The target is a peptidase from Oceanobacillus. The site is built mostly from loops, with some helix and strand, and the binder is a nanobody that meets it with all three CDRs.

Target sequence: MGSLILSGGGGPKETLEINKYFVQNIDISKPLLYLPIAGNPDYRTYESSYDYMNNVFNPLGINEITMWVDIENKNIEDMKQFSAVYISGGNTFSLLNDLKSARFDAVLSQFLLEGGTIFGQSAGAIIFGNHIKILPDVNLNNVGLKNFNALNRVKNCCIWCHYKKEDHEMIEEAVIEYGHPIIAIPDGTAVILTDNRIRVIGSEPAYLFEEDKKELLTEETLNKMSSC

Starting nanobody: QVQLQESGGGLVQAGGSLRLSCAASGSFGSIIRDGWYRQAPGKQRELVAAIFDDGSTDYANSVKGRFTISRDNAANTVYLQMNSLKPEDTAVYYCNVVAEGRGAGEEDYWGQGTQVTVSS

All structures and binding effects here are model predictions, not experimental findings. Numbering is sequential along each chain rather than by an antibody scheme.

At the start, CDR1 reaches target Lys164 and Asp187, while CDR2 gathers around target Arg44. CDR3 covers the most ground, running from target Tyr43 past Thr92 to His162 and Asp167. Each design is made from the best one so far, the parent.

## Design 1: E100Y

Binder Glu100, in CDR3, hydrogen-bonds to target Ser122 and His162. The bottom line on E100Y is poorer predicted binding. The tyrosine lies against both residues but bonds to neither, and binder Glu106 loses contact with target Tyr43. A new backbone bond from binder Gly103 to target Cys161 apparently does not compensate.

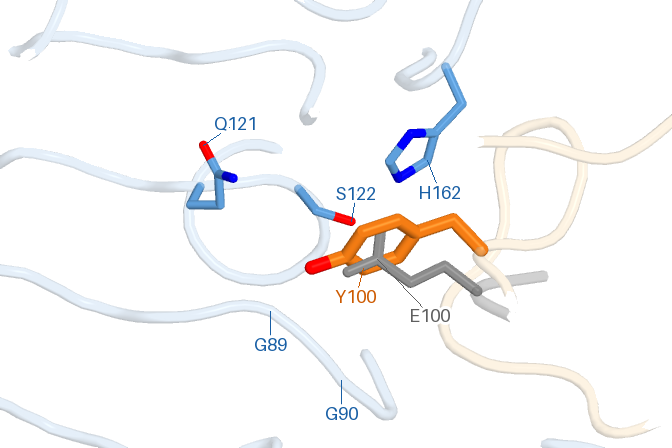
E100Y near target Ser122 and His162, with the old side chain gray, the new one orange and target residues blue. The close-ups each come from a single predicted structure, whose polar contacts are dashed; a bond that most other predictions lack is treated as absent in the text.

## Design 2: S27G, D53I, G103R

Binder Ser27 has no steady contact, Asp53 forms a salt bridge with target Arg44, and the Gly103 backbone bonds to target Thr92. In the modelled complex, these mutations reduce affinity. Ile53 touches target Gly11 instead, Arg103 lies against target Pro136 and Met170, and binder Ala104 takes over a backbone bond to Thr92. Either the lost bridge or the shifted loop could be responsible.

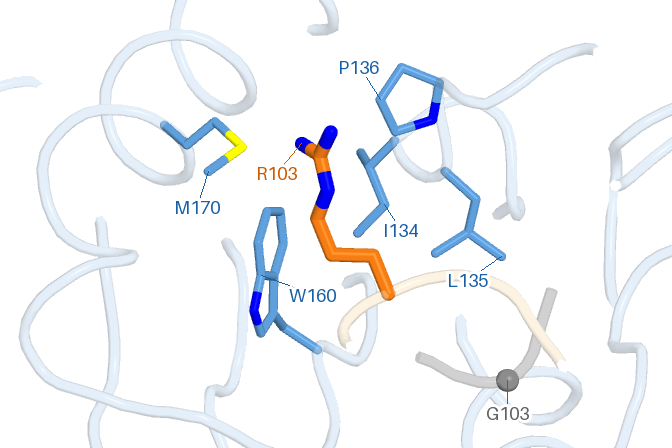
G103R near target Pro136, Trp160 and Met170, with the old binder laid onto the new pose.

## Design 3: S30G

Binder Ser30, in CDR1, hydrogen-bonds to target Asp187. S30G is predicted to bind on par with the parent, which is kept. Glycine gives up the bond and only grazes target His162, suggesting that this bond contributes little.

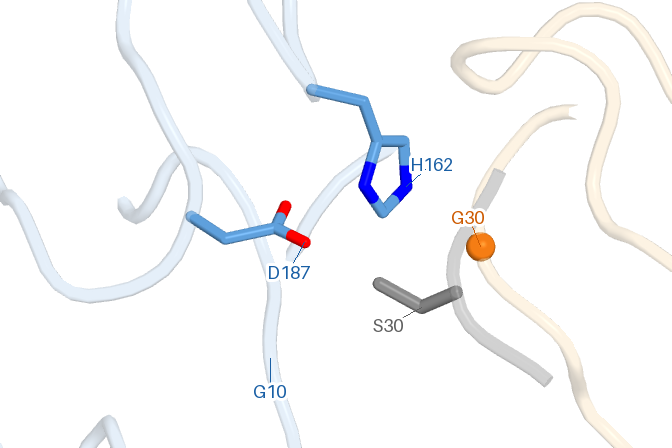
S30G with target Gly10, His162 and Asp187.

## Design 4: E100N, E106I, D108Y

In CDR3, Glu100 bonds to target Ser122 and His162, Glu106 bonds to the target's Asn40 backbone and touches its Tyr43 and Gly90, and Asp108 rests on that same tyrosine. Against the parent, the trio is predicted to leave a poorer binder. Asn100 keeps only packing with His162, Ile106 only with Gly90, and Tyr108 stays on Tyr43. The lost hydrogen bonds are a plausible cost, though the three effects cannot be separated.

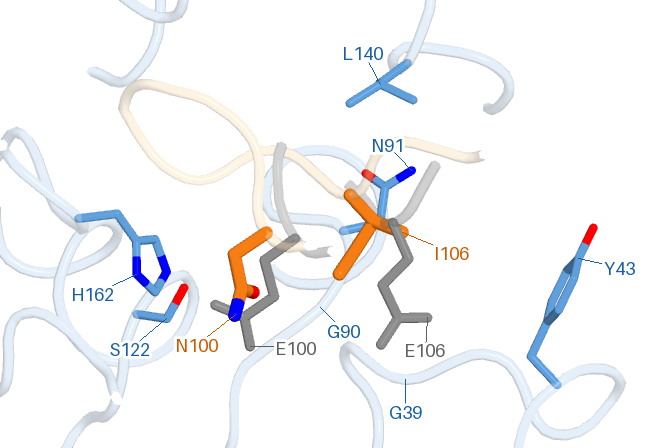
E106I and E100N among target Tyr43, Gly90, Ser122 and His162.

## Design 5: D53N, D54W, S56D

All three CDR2 residues hold target Arg44, the aspartates through salt bridges and Ser56 through a hydrogen bond. The prediction comes down to weaker binding. Trp54 spreads over target Arg44, Ser48 and Tyr52, but Asn53 hardly reaches the target and Asp56 has no steady partner. Aromatic packing seems a poor substitute for the polar network around the arginine.

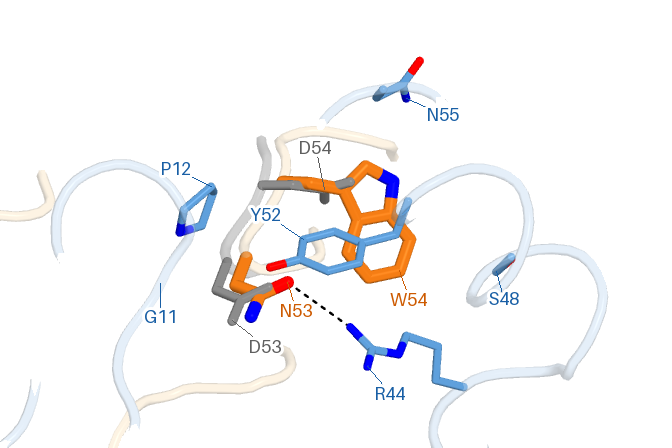
D54W and D53N near target Pro12, Arg44, Ser48 and Tyr52.

## Design 6: E100D, R102Y, E106Y

Binder Glu100 bonds to target Ser122 and His162, Arg102 pairs with target Asp167, and Glu106 contacts target Asn40, Tyr43 and Gly90. This variant enhances computed affinity and becomes the parent.

Asp100 keeps both hydrogen bonds on a shorter side chain. Tyr102 hydrogen-bonds to Asp167 and also packs against target Pro136, Trp160 and His162. Tyr106 loses the glutamate's hydrogen bond but covers the same three residues. The gain probably reflects added ring packing with most polar contacts preserved, although no single mutation can take the credit.

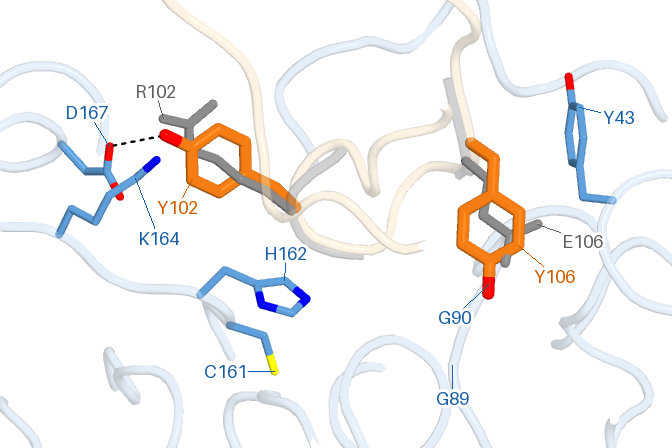
R102Y and E106Y with target Tyr43, Gly90, His162 and Asp167.

## Design 7: S30H, D54Q, G105Q

Binder Ser30 bonds to target Asp187, Asp54 bridges to target Arg44, and Gly105 skims target Gly90, Asn91 and Leu140. The prediction is for a far poorer binder than the parent. No reliable pose emerges, so there are no new contacts to read. Losing the charge at 54 or crowding the loop at 105 are both possible causes.

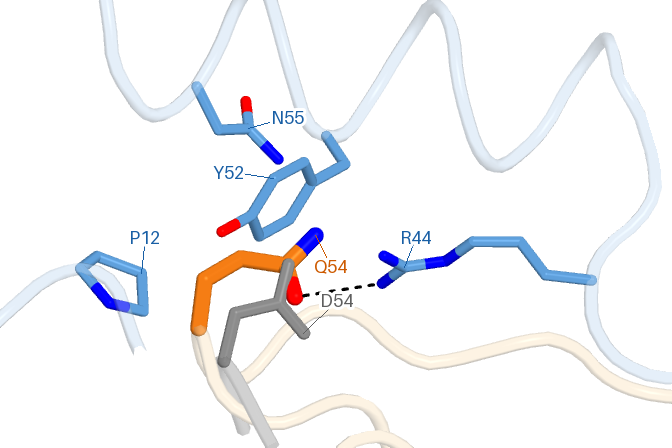
D54Q with target Pro12, Arg44 and Tyr52.

## Design 8: D108Y

In this parent, binder Asp108 both touches and hydrogen-bonds to target Tyr43. D108Y is expected to leave the nanobody a weaker binder. The new ring keeps the packing but loses the bond, and binder Tyr102 comes away from target His162. A small polar side chain appears to fit better here.

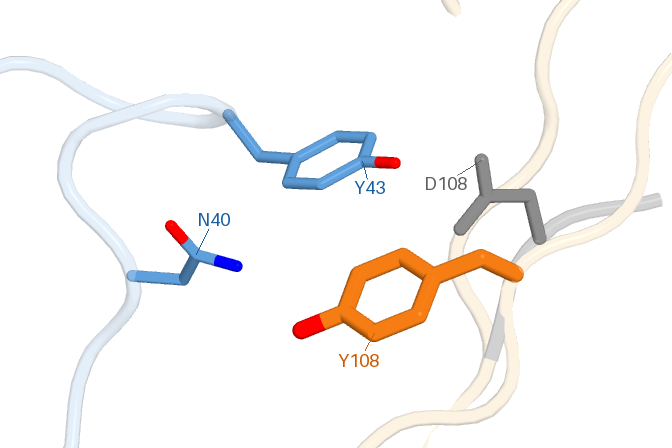
D108Y beside target Asn40 and Tyr43.

## Design 9: R33F, Y102I, G105W

Arg33 in CDR1 and Gly105 in CDR3 only brush the target, whereas binder Tyr102 engages target Pro136, Trp160, His162 and Asp167. The net result is much poorer predicted binding. The nanobody cannot be placed with confidence, so any explanation is tentative. Isoleucine cannot supply tyrosine's hydrogen bond, and tryptophan may not fit where glycine does.

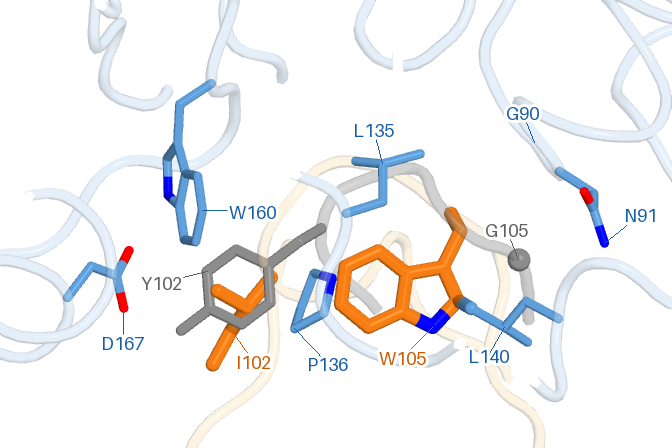
Y102I and G105W with target Gly90, Pro136, Trp160 and Asp167.

## Design 10: V98I, Y102V

Binder Val98 rests on target Tyr43, and Tyr102 spans the target patch between Pro136 and Asp167. In the model, this pair is affinity-reducing. Ile98 still meets Tyr43, but Val102 reaches only target Trp160, and a backbone bond to target Thr92 passes from binder Gly103 to Ala104. Valine is probably too short to cover the patch.

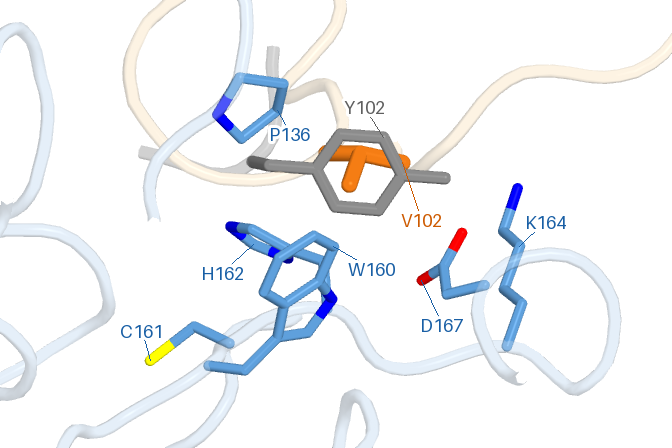
Y102V near target Pro136, Trp160, His162 and Asp167.

## Design 11: D54I, D100T, G103L

Each of these binder residues makes polar contacts: Asp54 with target Arg44, Asp100 with target Ser122 and His162, and Gly103 with target Thr92. The variant is predicted to bind far worse than the parent. It finds no convincing pose, perhaps because three attachment points are disturbed at once.

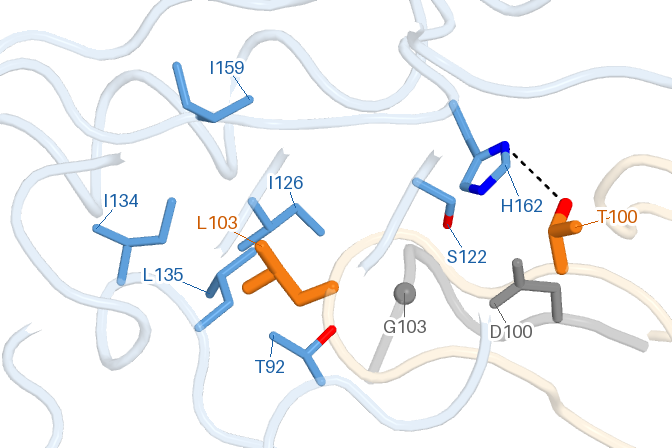
G103L and D100T with target Thr92, Ser122 and His162.

## Design 12: E107K

Binder Glu107 lies against target Leu140, close to the like charge of target Asp137. Against the parent, E107K is predicted to leave binding about unchanged, and the parent stays. Lys107 forms a salt bridge with Asp137 and CDR1 gains contacts, while binder Ala104 loses target Leu135. The contacts do not clearly explain why better charge pairing brings no gain.

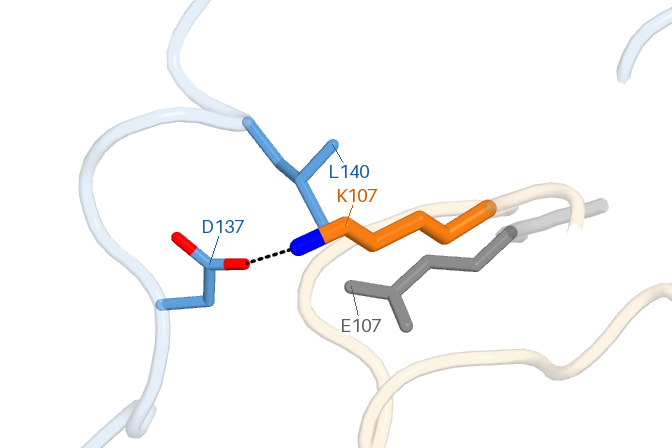
E107K beside target Asp137 and Leu140.

## Design 13: G103Y, Y106W

Binder Gly103 bonds through its backbone to target Thr92, and Tyr106 covers target Asn40, Tyr43 and Gly90. The upshot is weaker computed binding. Trp106 extends to target Gly39 and Gly89, but Tyr103 leaves Thr92 for target Pro136 and Met170. Binder Tyr102 loses Pro136, Trp160 and its bond to Asp167 on the target, so the new ring at 103 probably displaces its neighbor.

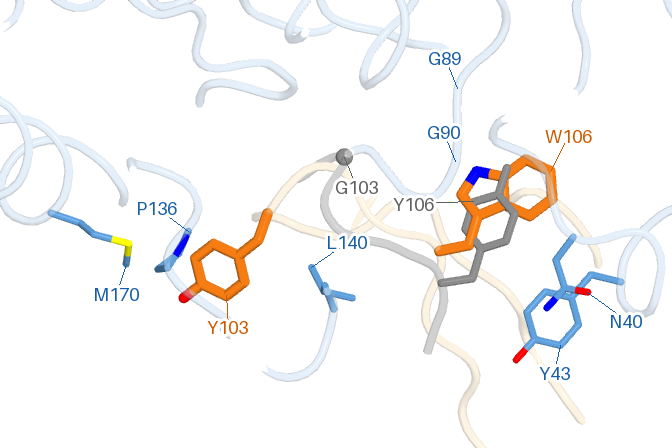
Y106W and G103Y with target Asn40, Tyr43, Pro136 and Met170.

## Design 14: F28L, S56R, G103D

Binder Phe28 grazes target Lys164, Ser56 bonds to target Arg44, and Gly103 bonds to target Thr92. Together the mutations lower predicted affinity. The nanobody adopts a different pose, with Leu28 and Arg56 making no steady contact and Asp103 meeting target Tyr34, Tyr52, Tyr86, Ser88 and Gly89. An arginine facing Arg44, or any side chain at 103, may disfavor the original arrangement.

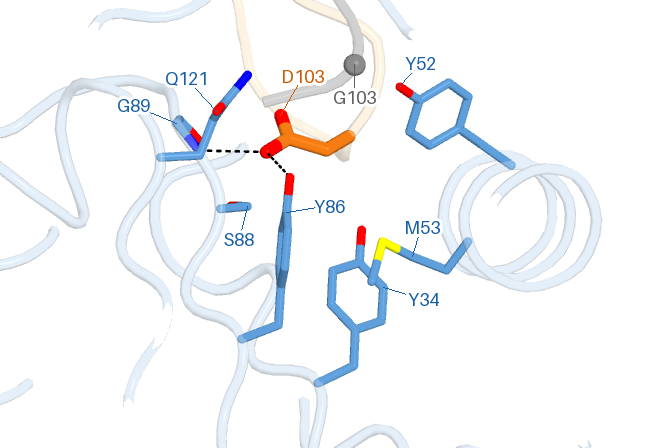
G103D near target Tyr34, Tyr52 and Tyr86, with the old binder laid onto the new pose.

## Design 15: G101M

Gly101, in CDR3, has no steady contact with the target. G101M is predicted to bind better than the parent and is carried forward. Met101 packs against target Leu140, binder Tyr102 gains target Met170, and the binder's Gly29 backbone bonds to target Lys164. The added hydrophobic contact probably helps outweigh two lost hydrogen bonds, from binder Ser30 to target Asp187 and from binder Asp100 to target Ser122.

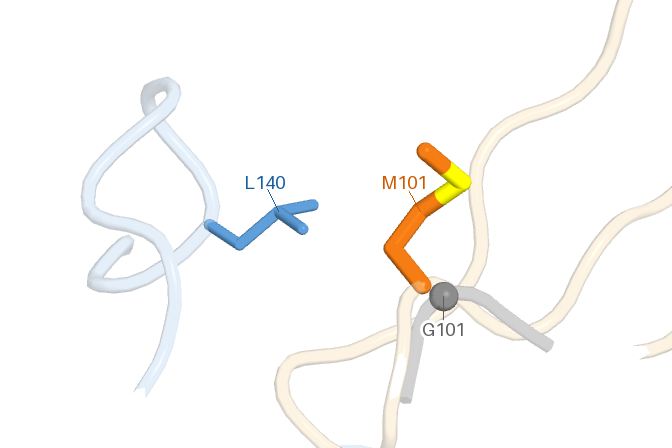
G101M beside target Leu140.

## Design 16: D34M, E107K

Asp34, in CDR1, has no steady target contact, and binder Glu107 touches target Leu140. The pair is predicted to leave a better binder, which becomes the parent. Lys107 keeps Leu140 and bridges to target Asp137, Met34 stays out of contact, and binder Asp100 loses its bond to target His162. Since E107K alone is neutral on the earlier parent, the gain may reflect an indirect effect of Met34 or a better setting for the lysine alongside Met101.

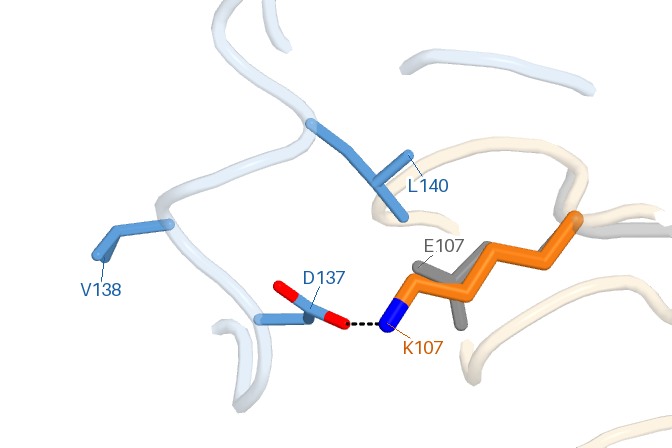
E107K with target Asp137, Val138 and Leu140.

## Design 17: V98I

Binder Val98 sits against target Tyr43. The bottom line on V98I is essentially unaffected predicted binding, so valine stays. Ile98 keeps the contact, while binder Asp108 loses its hold on Tyr43 at no evident net cost. This points to Y102V as the likelier problem in design 10, though the parents differ.

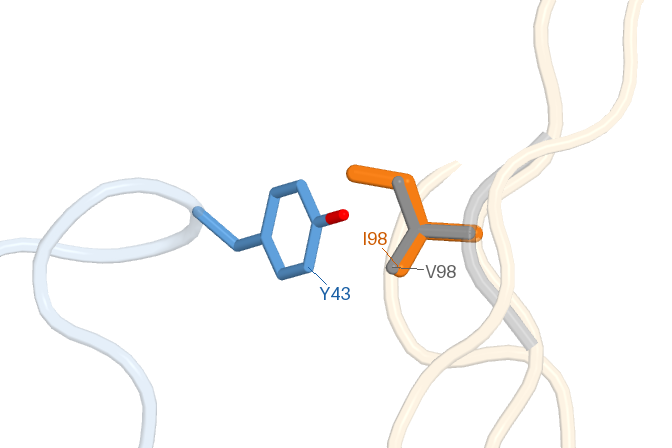
V98I beside target Tyr43.

## What the target wants

The best design overall is design 16, which carries D34M, E100D, G101M, R102Y, E106Y and E107K. It is predicted to bind far better than the start, with a confidently modelled interface.

Final nanobody: QVQLQESGGGLVQAGGSLRLSCAASGSFGSIIRMGWYRQAPGKQRELVAAIFDDGSTDYANSVKGRFTISRDNAANTVYLQMNSLKPEDTAVYYCNVVADMYGAGYKDYWGQGTQVTVSS

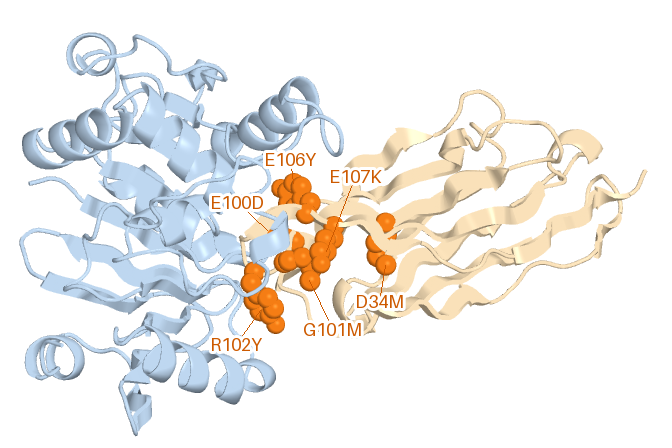
The final complex, with the target pale blue, the binder pale orange and side chains that differ from the start as orange spheres.

The predictions favor a CDR3 that adds packing while keeping its backbone against target Thr92. That means a hydrophobic side chain at 101 for target Leu140, and a tyrosine at 102 to cover target Pro136, Trp160 and Met170 while bonding to Asp167. Around target Tyr43, they favor binder Tyr106, valine or isoleucine at 98, and aspartate over tyrosine at 108. Binder Lys107 complements target Asp137, though it shows no gain alone. In CDR2, they favor keeping Phe52, the acidic Asp54 and the small polar Ser56 around target Arg44.

The changes to avoid are stripping that polar network, putting a branched aliphatic residue at 102, and replacing binder Gly103 or Gly105, although all of this evidence comes from combined mutations. At binder position 100, only acidic residues appear in the favored designs, yet their hydrogen bonds disappear as predicted binding improves. A contact gained or lost is therefore best judged together with what happens to the rest of the loop.